Student: How does a binder grip a surface where oily, aromatic side chains lie among charged ones? Covering the first kind risks burying the second without partners. The target is an archease domain-containing protein from Planctomycetota, and the binder is a 91-residue miniprotein.

Target: MYELFEHTADLGLRVRAADLDTLFAEAAACLFAAVVEDIGTVEPRTQVTVELAGTDREFLLFDWLRDLLLKSDEDHMVFGRFEVRVRDDGLTGTAWGEPFDPARHMLAHEVKAITYHELKVVRDGDGWLAEVIVDI

Starting binder: SYLLALYRAIQRVLEANRERVEAAARKVGVSAEEAEKDIKIGLRYLVDEGVLDEPEIDREAFEKRVGAQAWEALQASGLLPPLREAVRAMQ

Backbone model:
């Protein structure tokens, strides 16, 4: 489960999930729901993969989202489906999407960067909470 | 990898300076765990932006990207000198 919230002139991502794999996948979905008005319009035609090393969950979340944003910008892609495996030593992630199509995709925000502001990955009851602010 | 080396360098600084982290936490009014997190993230930002070695860190830029609480915790901790040393040792 995820939501977007306003934070001054920027935008907040907030995600709750039962495990880290789902949490990170939902965080990516939340990011691209900020980019495209209806993420459901994004067809899973092409995949990209992300491999990250590290043991710090906040840094892994930051790098996961930043790498997807960079890939989106570099290849003029939008992504709408995500799978992540978070390991003790890093993560492996996959995103599926397609080239941006102005006939089918309505842009919501230009997300300029993932920030370090409000960056957290913490236990929340039996599950997990993640938050981060993105610069629009 | 670079990220693993950076994580280890940050951990070494925090472990070697527990008293400073705890003092920063008291000054800022947060738990020691929260201050440690704030300092960790602040240090990561400074390295990523390539501004760790600047004689004066731009507070406004830092607060926009990391947050005011993290600025206060990092400043109160005095950990910039030992982080500079640890990052140089990575090279």
């Amino acid at each position: 489960m995820y939501e977007l919230f306003e934070h001054t002139a920027d935008l907040g991502l907030r995600v709750r999930a039962a495990d880290l794999d789902t949490l990170f996948a939902e965080a990516a979905a939340c990011l691209f729901a900020a980019v495209v008005e209806d993420i459901g319009t994004v067809e899973p035609r092409t995949q990209v993969t992300v491999e990250l090393a590290g043991t710090d969950r906040e840094f892994l979340l930051f790098d996961w989202l930043r790498d997807l944003l960079l890939k989106s910008d570099e290849d003029h892609m939008v992504f709408g489906r995500f799978e992540v495996r978070v390991r003790d030593d890093g993560l492996t992630g996959t995103a599926w999407g397609e080239p941006f199509d102005p006939a089918r995709h309505m842009l919501a925000h230009e997300v300029k960067a993932i920030t370090y502001h409000e960056l957290k990955v913490v236990r929340d009851g039996d599950g997990w909470l993640a938050e981060v602010i993105v610069d629009i | 990898s670079y990220l693993l080396a950076l994580y280890r360098a940050i951990q070494r600084v925090l472990e070697a300076n527990r008293e400073r982290v705890e003092a920063a936490a008291r000054k800022v009014g947060v738990s020691a765990e929260e201050a440690e997190k704030d300092i960790k993230i602040g240090l990561r930002y400074l390295v990523d932006e390539g501004v760790l070695d600047e004689p004066e860190i731009d507070r406004e830029a830092f607060e926009k990207r990391v947050g005011a609480q993290a600025w206060e915790a990092l400043q109160a901790s005095g950990l910039l000198p030992p982080l500079r040393e640890a990052v140089r040792a990575m090279q």

Tutor: It has to match both shape and charge. All structures and binding effects here are computed, not measured. Each variant is compared with the reference, the best design so far.

Student: Take proline in place of binder Tyr7, which rests on target Asp56, and lysine in place of Val66, which grazes target Tyr116, His117 and Glu118. Does this outperform the reference?

Tutor: No, it is predicted to underperform, and has no reliable pose. Proline may disrupt the first helix, though lysine could also contribute.

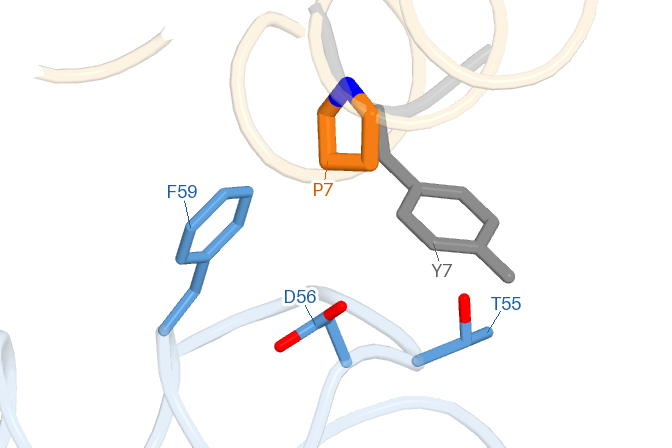
Proline at binder position 7, overlaid on the earlier pose near Thr55, Asp56 and Phe59, with old side chain gray, new orange and target blue. The close-ups each come from a single predicted structure, whose polar contacts are dashed; the description keeps to bonds found in a majority of the models.

Student: Binder Arg44 lies against target Phe59 and forms a salt bridge with Asp63, near the like-charged Arg66. Does histidine there, with isoleucine in place of Val66, affect binding?

Tutor: It seems to: predicted binding weakens, and placement is uncertain. Histidine, shorter and mostly neutral, probably cannot sustain that bridge.

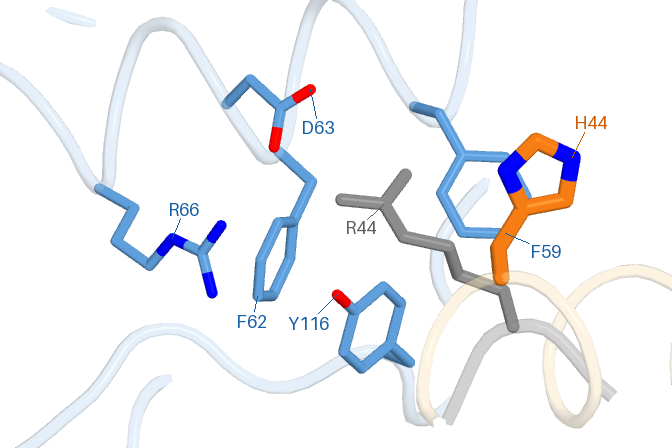
Histidine at binder position 44, with target Phe59, Asp63 and Arg66.

Student: How would you classify phenylalanine in place of Ile41, which touches target Tyr116 and Leu119 from the second helix?

Tutor: Strongly affinity-enhancing in the model, so it becomes the reference. The ring keeps both contacts and adds target Glu58 and Phe59, while binder Arg44 gains a hydrogen bond to Tyr116. It likely fills space that isoleucine leaves empty.

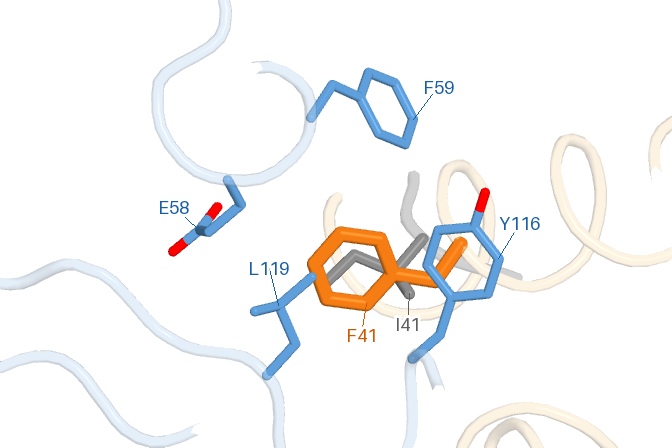
Phenylalanine at binder position 41 among target Glu58, Phe59, Tyr116 and Leu119.

Student: Binder Asp48 pairs with target Arg66 and hydrogen-bonds to Tyr116. Characterise isoleucine there, plus serine in place of the binder's lightly touching Val66.

Tutor: Very unfavourable: predicted binding suffers, and no dependable pose emerges. Isoleucine can make neither polar interaction, a plausible cause, though serine's share is unknown.

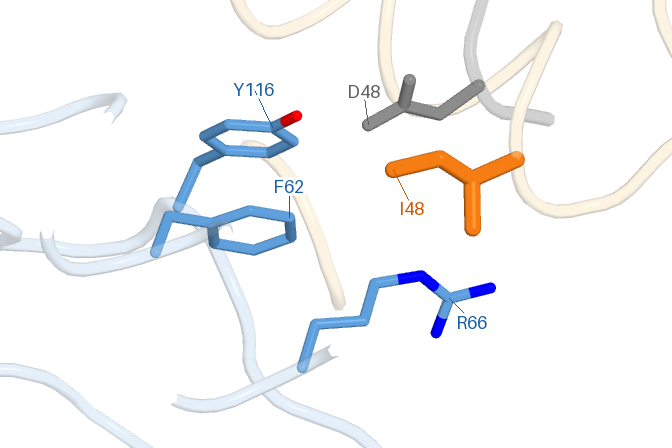
Isoleucine at binder position 48, with target Arg66 and Tyr116.

Student: Does isoleucine in place of Leu4, which contacts target Ala53, with tryptophan in place of the salt-bridging Arg44, beat the reference?

Tutor: No, it is predicted to fall far short, without a settled pose. Tryptophan is bulky and offers target Asp63 no countercharge, which may explain it.

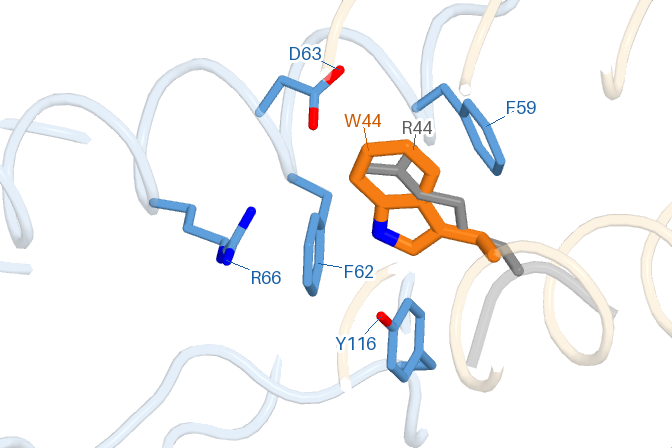
Tryptophan at binder position 44, with target Phe59, Asp63 and Tyr116.

Student: Tell me whether binding changes with leucine in place of Ile10, which touches target Phe59, and tyrosine in place of the newly seated Phe41.

Tutor: Apparently it does: modelled binding weakens. Leucine makes no lasting contact. Tyrosine keeps the ring's neighbours and hydrogen-bonds to the target's Leu119 backbone, but binder Lys37 loses its bond there, as does Arg44 with Tyr116. The trade may be a poor one.

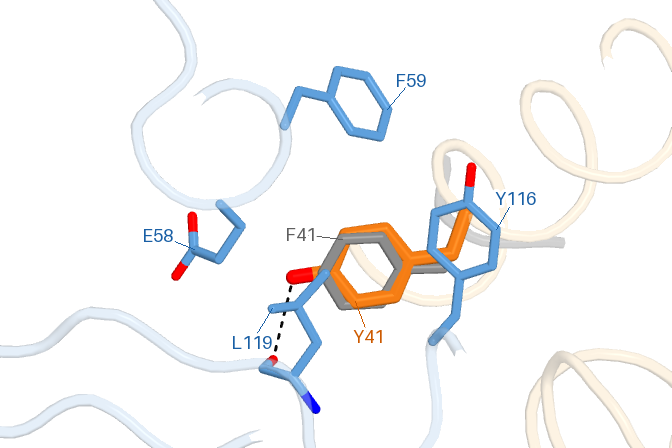
Tyrosine at binder position 41, with target Phe59, Tyr116 and Leu119.

Student: Classify tyrosine in place of Leu4, beside target Ala53, with tryptophan in place of Phe41, in that same aromatic patch.

Tutor: Affinity-enhancing, by prediction, and both carry forward. Tyr4 still touches Ala53. Trp41 additionally reaches target Phe62 and bonds to the Leu119 backbone. The same two hydrogen bonds disappear, so their loss alone need not be decisive. Broader packing may compensate, but neither substitution is isolated.

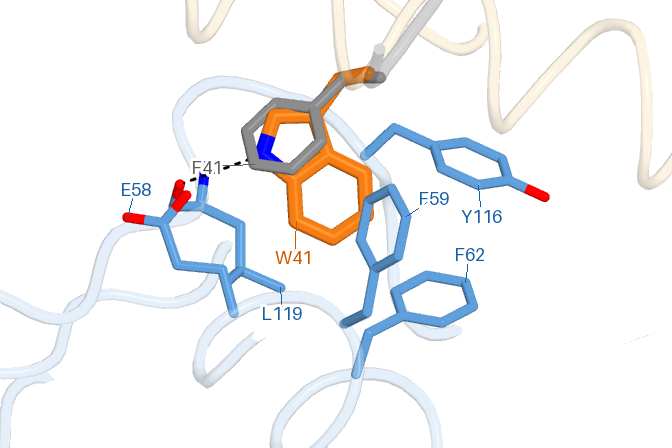
Tryptophan at binder position 41, with target Phe59, Phe62 and Leu119.

Student: What is the effect of glutamine in place of Lys37, which pairs with target Glu58, and phenylalanine in place of Trp41, which reaches target Phe62?

Tutor: Sharply unfavourable for predicted binding. Glutamine only brushes Glu58, and phenylalanine gives up Phe62 and the backbone bond. Since phenylalanine served well earlier, I suspect the missing salt bridge.

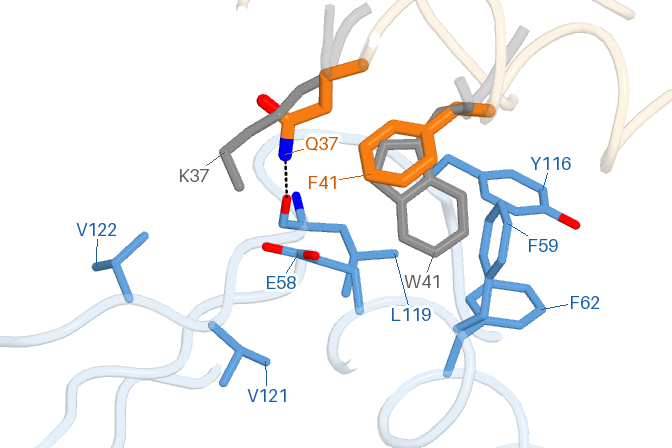
Phenylalanine at binder position 41 and glutamine at 37, with target Glu58, Phe62 and Leu119.

Student: Binder Tyr4 rests on target Ala53, and Gly67, in a loop, skims target His117. Does phenylalanine at 4 with arginine at 67 outperform the reference?

Tutor: No, it is expected to underperform badly. Phenylalanine keeps Ala53 and arginine lies against His117, but binder Lys37 loses its packing on Glu58, and Trp41 its backbone bond. Replacing flexible glycine might strain the loop, though the contacts leave the cause unclear.

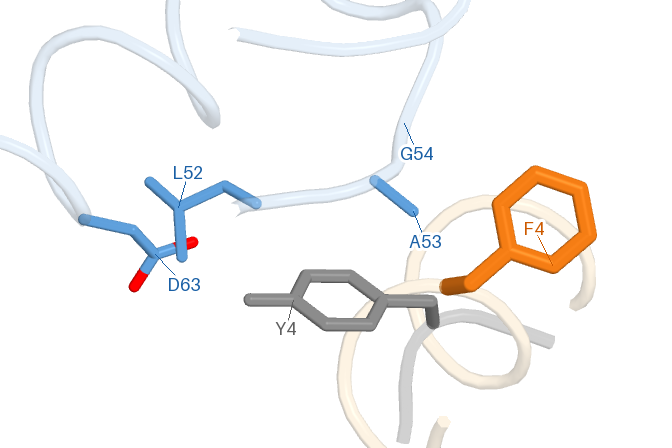
Phenylalanine at binder position 4, with target Ala53 and Gly54.

Student: Is binding affected by glutamate in place of Tyr7, now against target Phe59, and arginine in place of Glu36, which has no stable contact?

Tutor: It seems so: predicted binding improves, giving a new reference. Glu7 nestles against target Gly54, Thr55, Asp56 and Phe59, hydrogen-bonding to Thr55 and the backbone of Thr55 and Asp56. Binder Tyr4 also gains Gly54 and Thr55. A carboxylate probably suits this loop's backbone NH groups. Arg36 stays unengaged, but could help through overall charge.

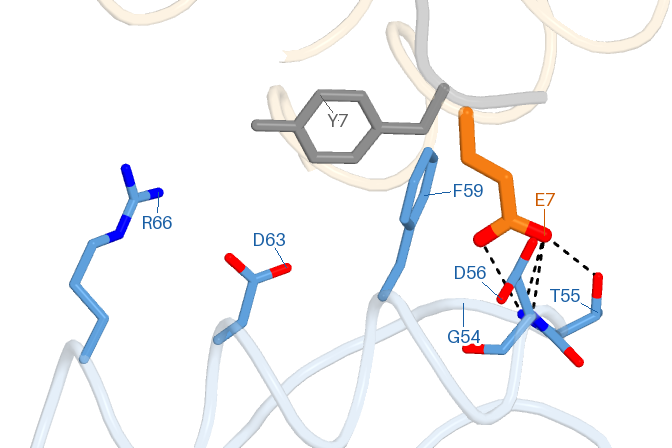
Glutamate at binder position 7, with target Gly54, Thr55, Asp56 and Phe59.

Student: How do you class valine in place of Tyr45, which leans on target Tyr116?

Tutor: As strongly affinity-reducing in the model. Valine still touches Tyr116, but binder Arg65 loses a hydrogen bond to the target's Ile114 backbone. A small, branched side chain probably supports this region less well than a ring.

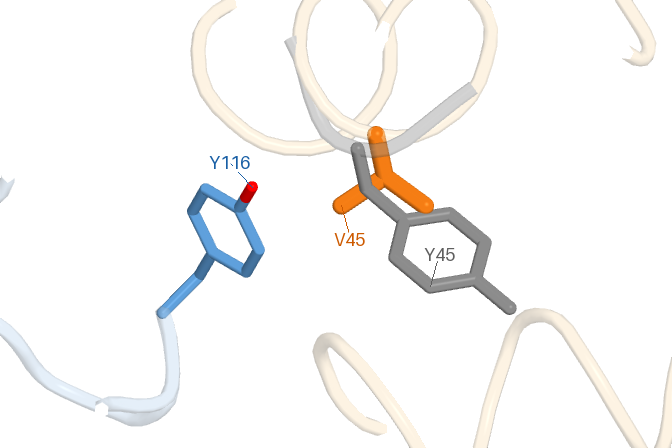
Valine at binder position 45 beside target Tyr116.

Student: Characterise phenylalanine in place of Leu3, which touches target Asp63, with isoleucine in place of Arg44, which pairs with Asp63 and contacts Phe59, Phe62 and Tyr116.

Tutor: Highly unfavourable: computed binding suffers. Phe3 meets target Phe59 and Arg66. Ile44 keeps Phe59 and Tyr116 but loses the salt bridge, and binder Glu7 loses its bonds to Thr55. Oily contact apparently cannot replace those polar links.

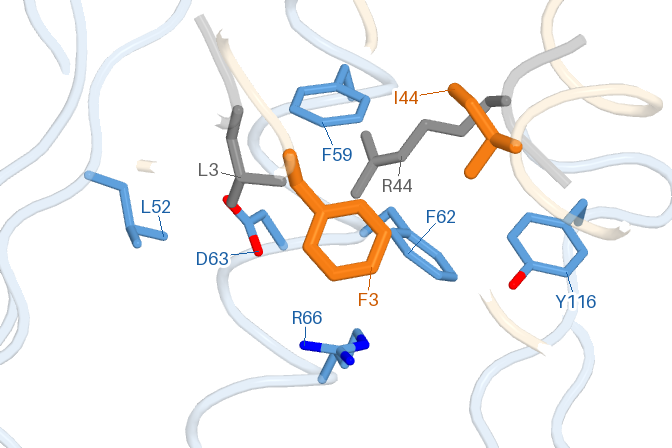
Isoleucine at binder position 44 and phenylalanine at 3, with target Phe59, Asp63 and Arg66.

Student: Does alanine in place of Ser1, which grazes target Ala53, with asparagine in place of Tyr4, which covers Ala53 through Thr55, do better than the reference?

Tutor: No, it is predicted to do worse. Ala1 has no persistent contact, and Asn4 retains only Ala53. Reduced coverage of the loop may contribute.

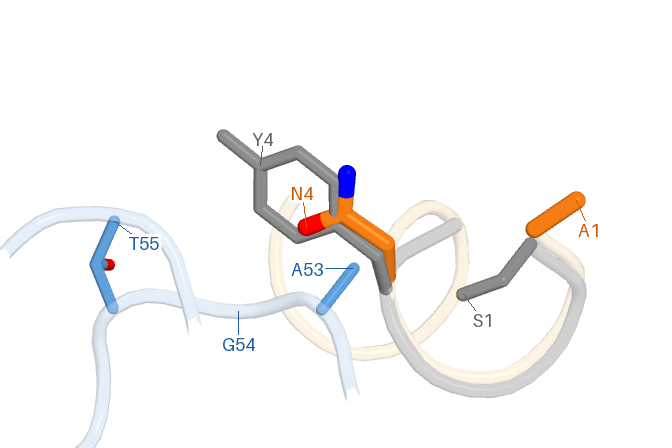
Asparagine at binder position 4 and alanine at 1, with target Ala53, Gly54 and Thr55.

Student: Binder Trp41 now hydrogen-bonds to target Glu58 within the aromatic patch. Arg65, in the third helix, touches target Tyr116 and bonds to the backbone of Ile114, Tyr116 and His117. Do phenylalanine at 41 and alanine at 65 affect binding?

Tutor: They seem to: modelled binding improves, and this becomes the reference. Ala65 keeps the backbone-to-backbone bonds with Tyr116 and His117, which need no long side chain. Phe41 gives up Phe62 and the Glu58 bond, but binder Lys37 and Arg44 regain their bonds to Leu119 and Tyr116. The smaller ring may leave them room, though the credit cannot be divided.

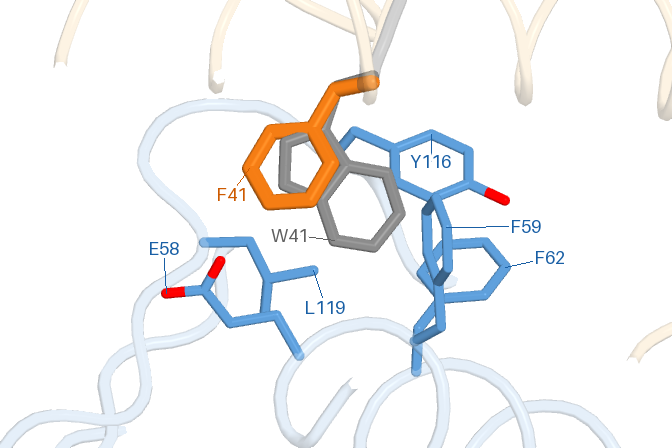
Phenylalanine replacing tryptophan at binder position 41, with target Glu58, Phe62, Tyr116 and Leu119.

Student: Classify leucine in place of the loop-covering Tyr4, with histidine in place of Lys64, which bridges target Asp10 and Asp135.

Tutor: Neutral in the predictions, so the reference stays. Leucine touches only Ala53, and histidine swaps both bridges for a hydrogen bond to Asp10. Those bridges appear dispensable. Leucine covers no more residues than asparagine did, so coverage alone cannot explain position 4.

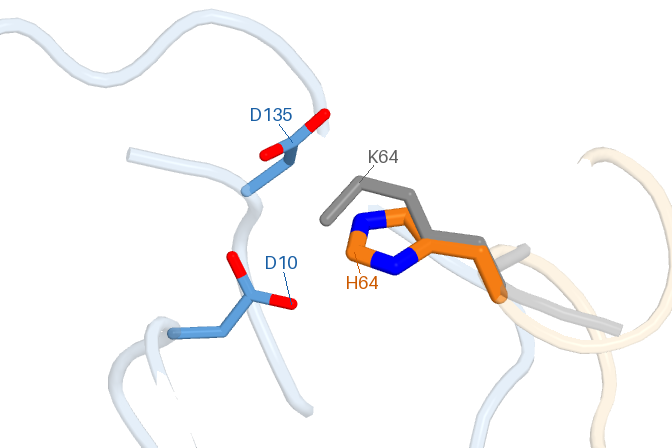
Histidine at binder position 64, with target Asp10 and Asp135.

Student: What is the effect of methionine in place of Glu7, bonded to the target's Thr55 loop, and glutamine in place of Arg44, paired with target Asp63?

Tutor: Very unfavourable: predicted binding suffers, with no trustworthy pose. Two charged anchors go together, and either could be responsible.

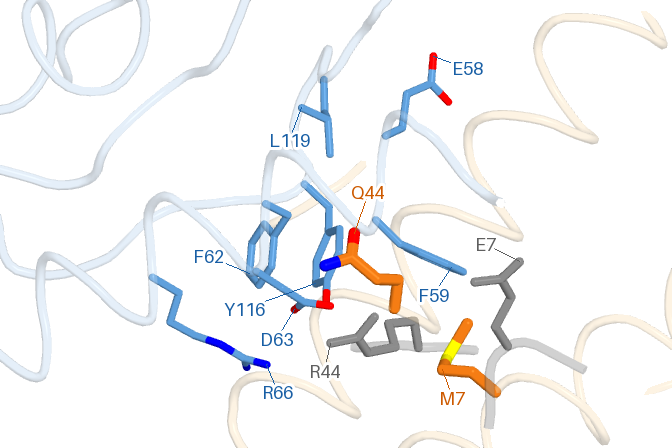
Methionine at binder position 7 and glutamine at 44, overlaid on the earlier pose near target Phe59, Asp63 and Arg66.

Student: Which design comes out best?

Tutor: The one carrying Tyr4, Glu7, Arg36, Phe41 and Ala65. It is predicted to bind far better than the start, with a confidently modelled interface.

Final binder: SYLYALERAIQRVLEANRERVEAAARKVGVSAEEARKDIKFGLRYLVDEGVLDEPEIDREAFEKAVGAQAWEALQASGLLPPLREAVRAMQ

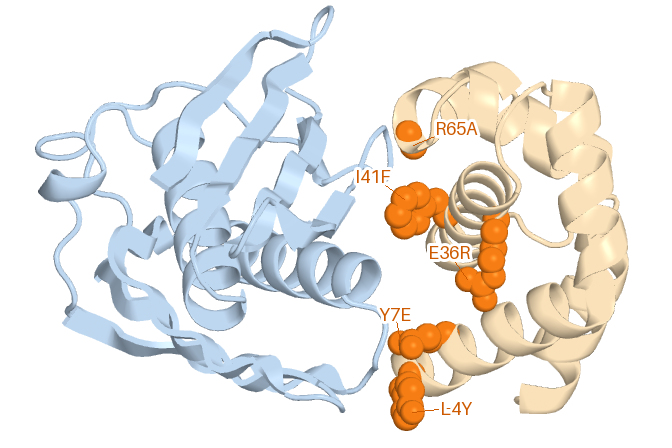
The final complex, with target pale blue, binder pale orange and side chains differing from the start as orange spheres.

Student: So what does this target want?

Tutor: The predictions favour aromatic rings at binder positions 41 and 45, the first between target Phe59, Tyr116 and Leu119, the second against Tyr116. These have the clearest evidence, from single substitutions.

Around them, the predictions favour matched charges: binder Lys37 and Lys40 for target Glu58 and Asp56, Arg44 for Asp63, and Asp48 for Arg66. Binder Glu7 suits the Thr55 loop, with Tyr4 alongside, while position 65 can be small because its backbone does the bonding.

Avoid shrinking 45 to valine, placing proline in the first helix, or removing the charge at 37, 44 or 48. Every variant replacing Arg44 is predicted to bind worse, although each also carries another substitution.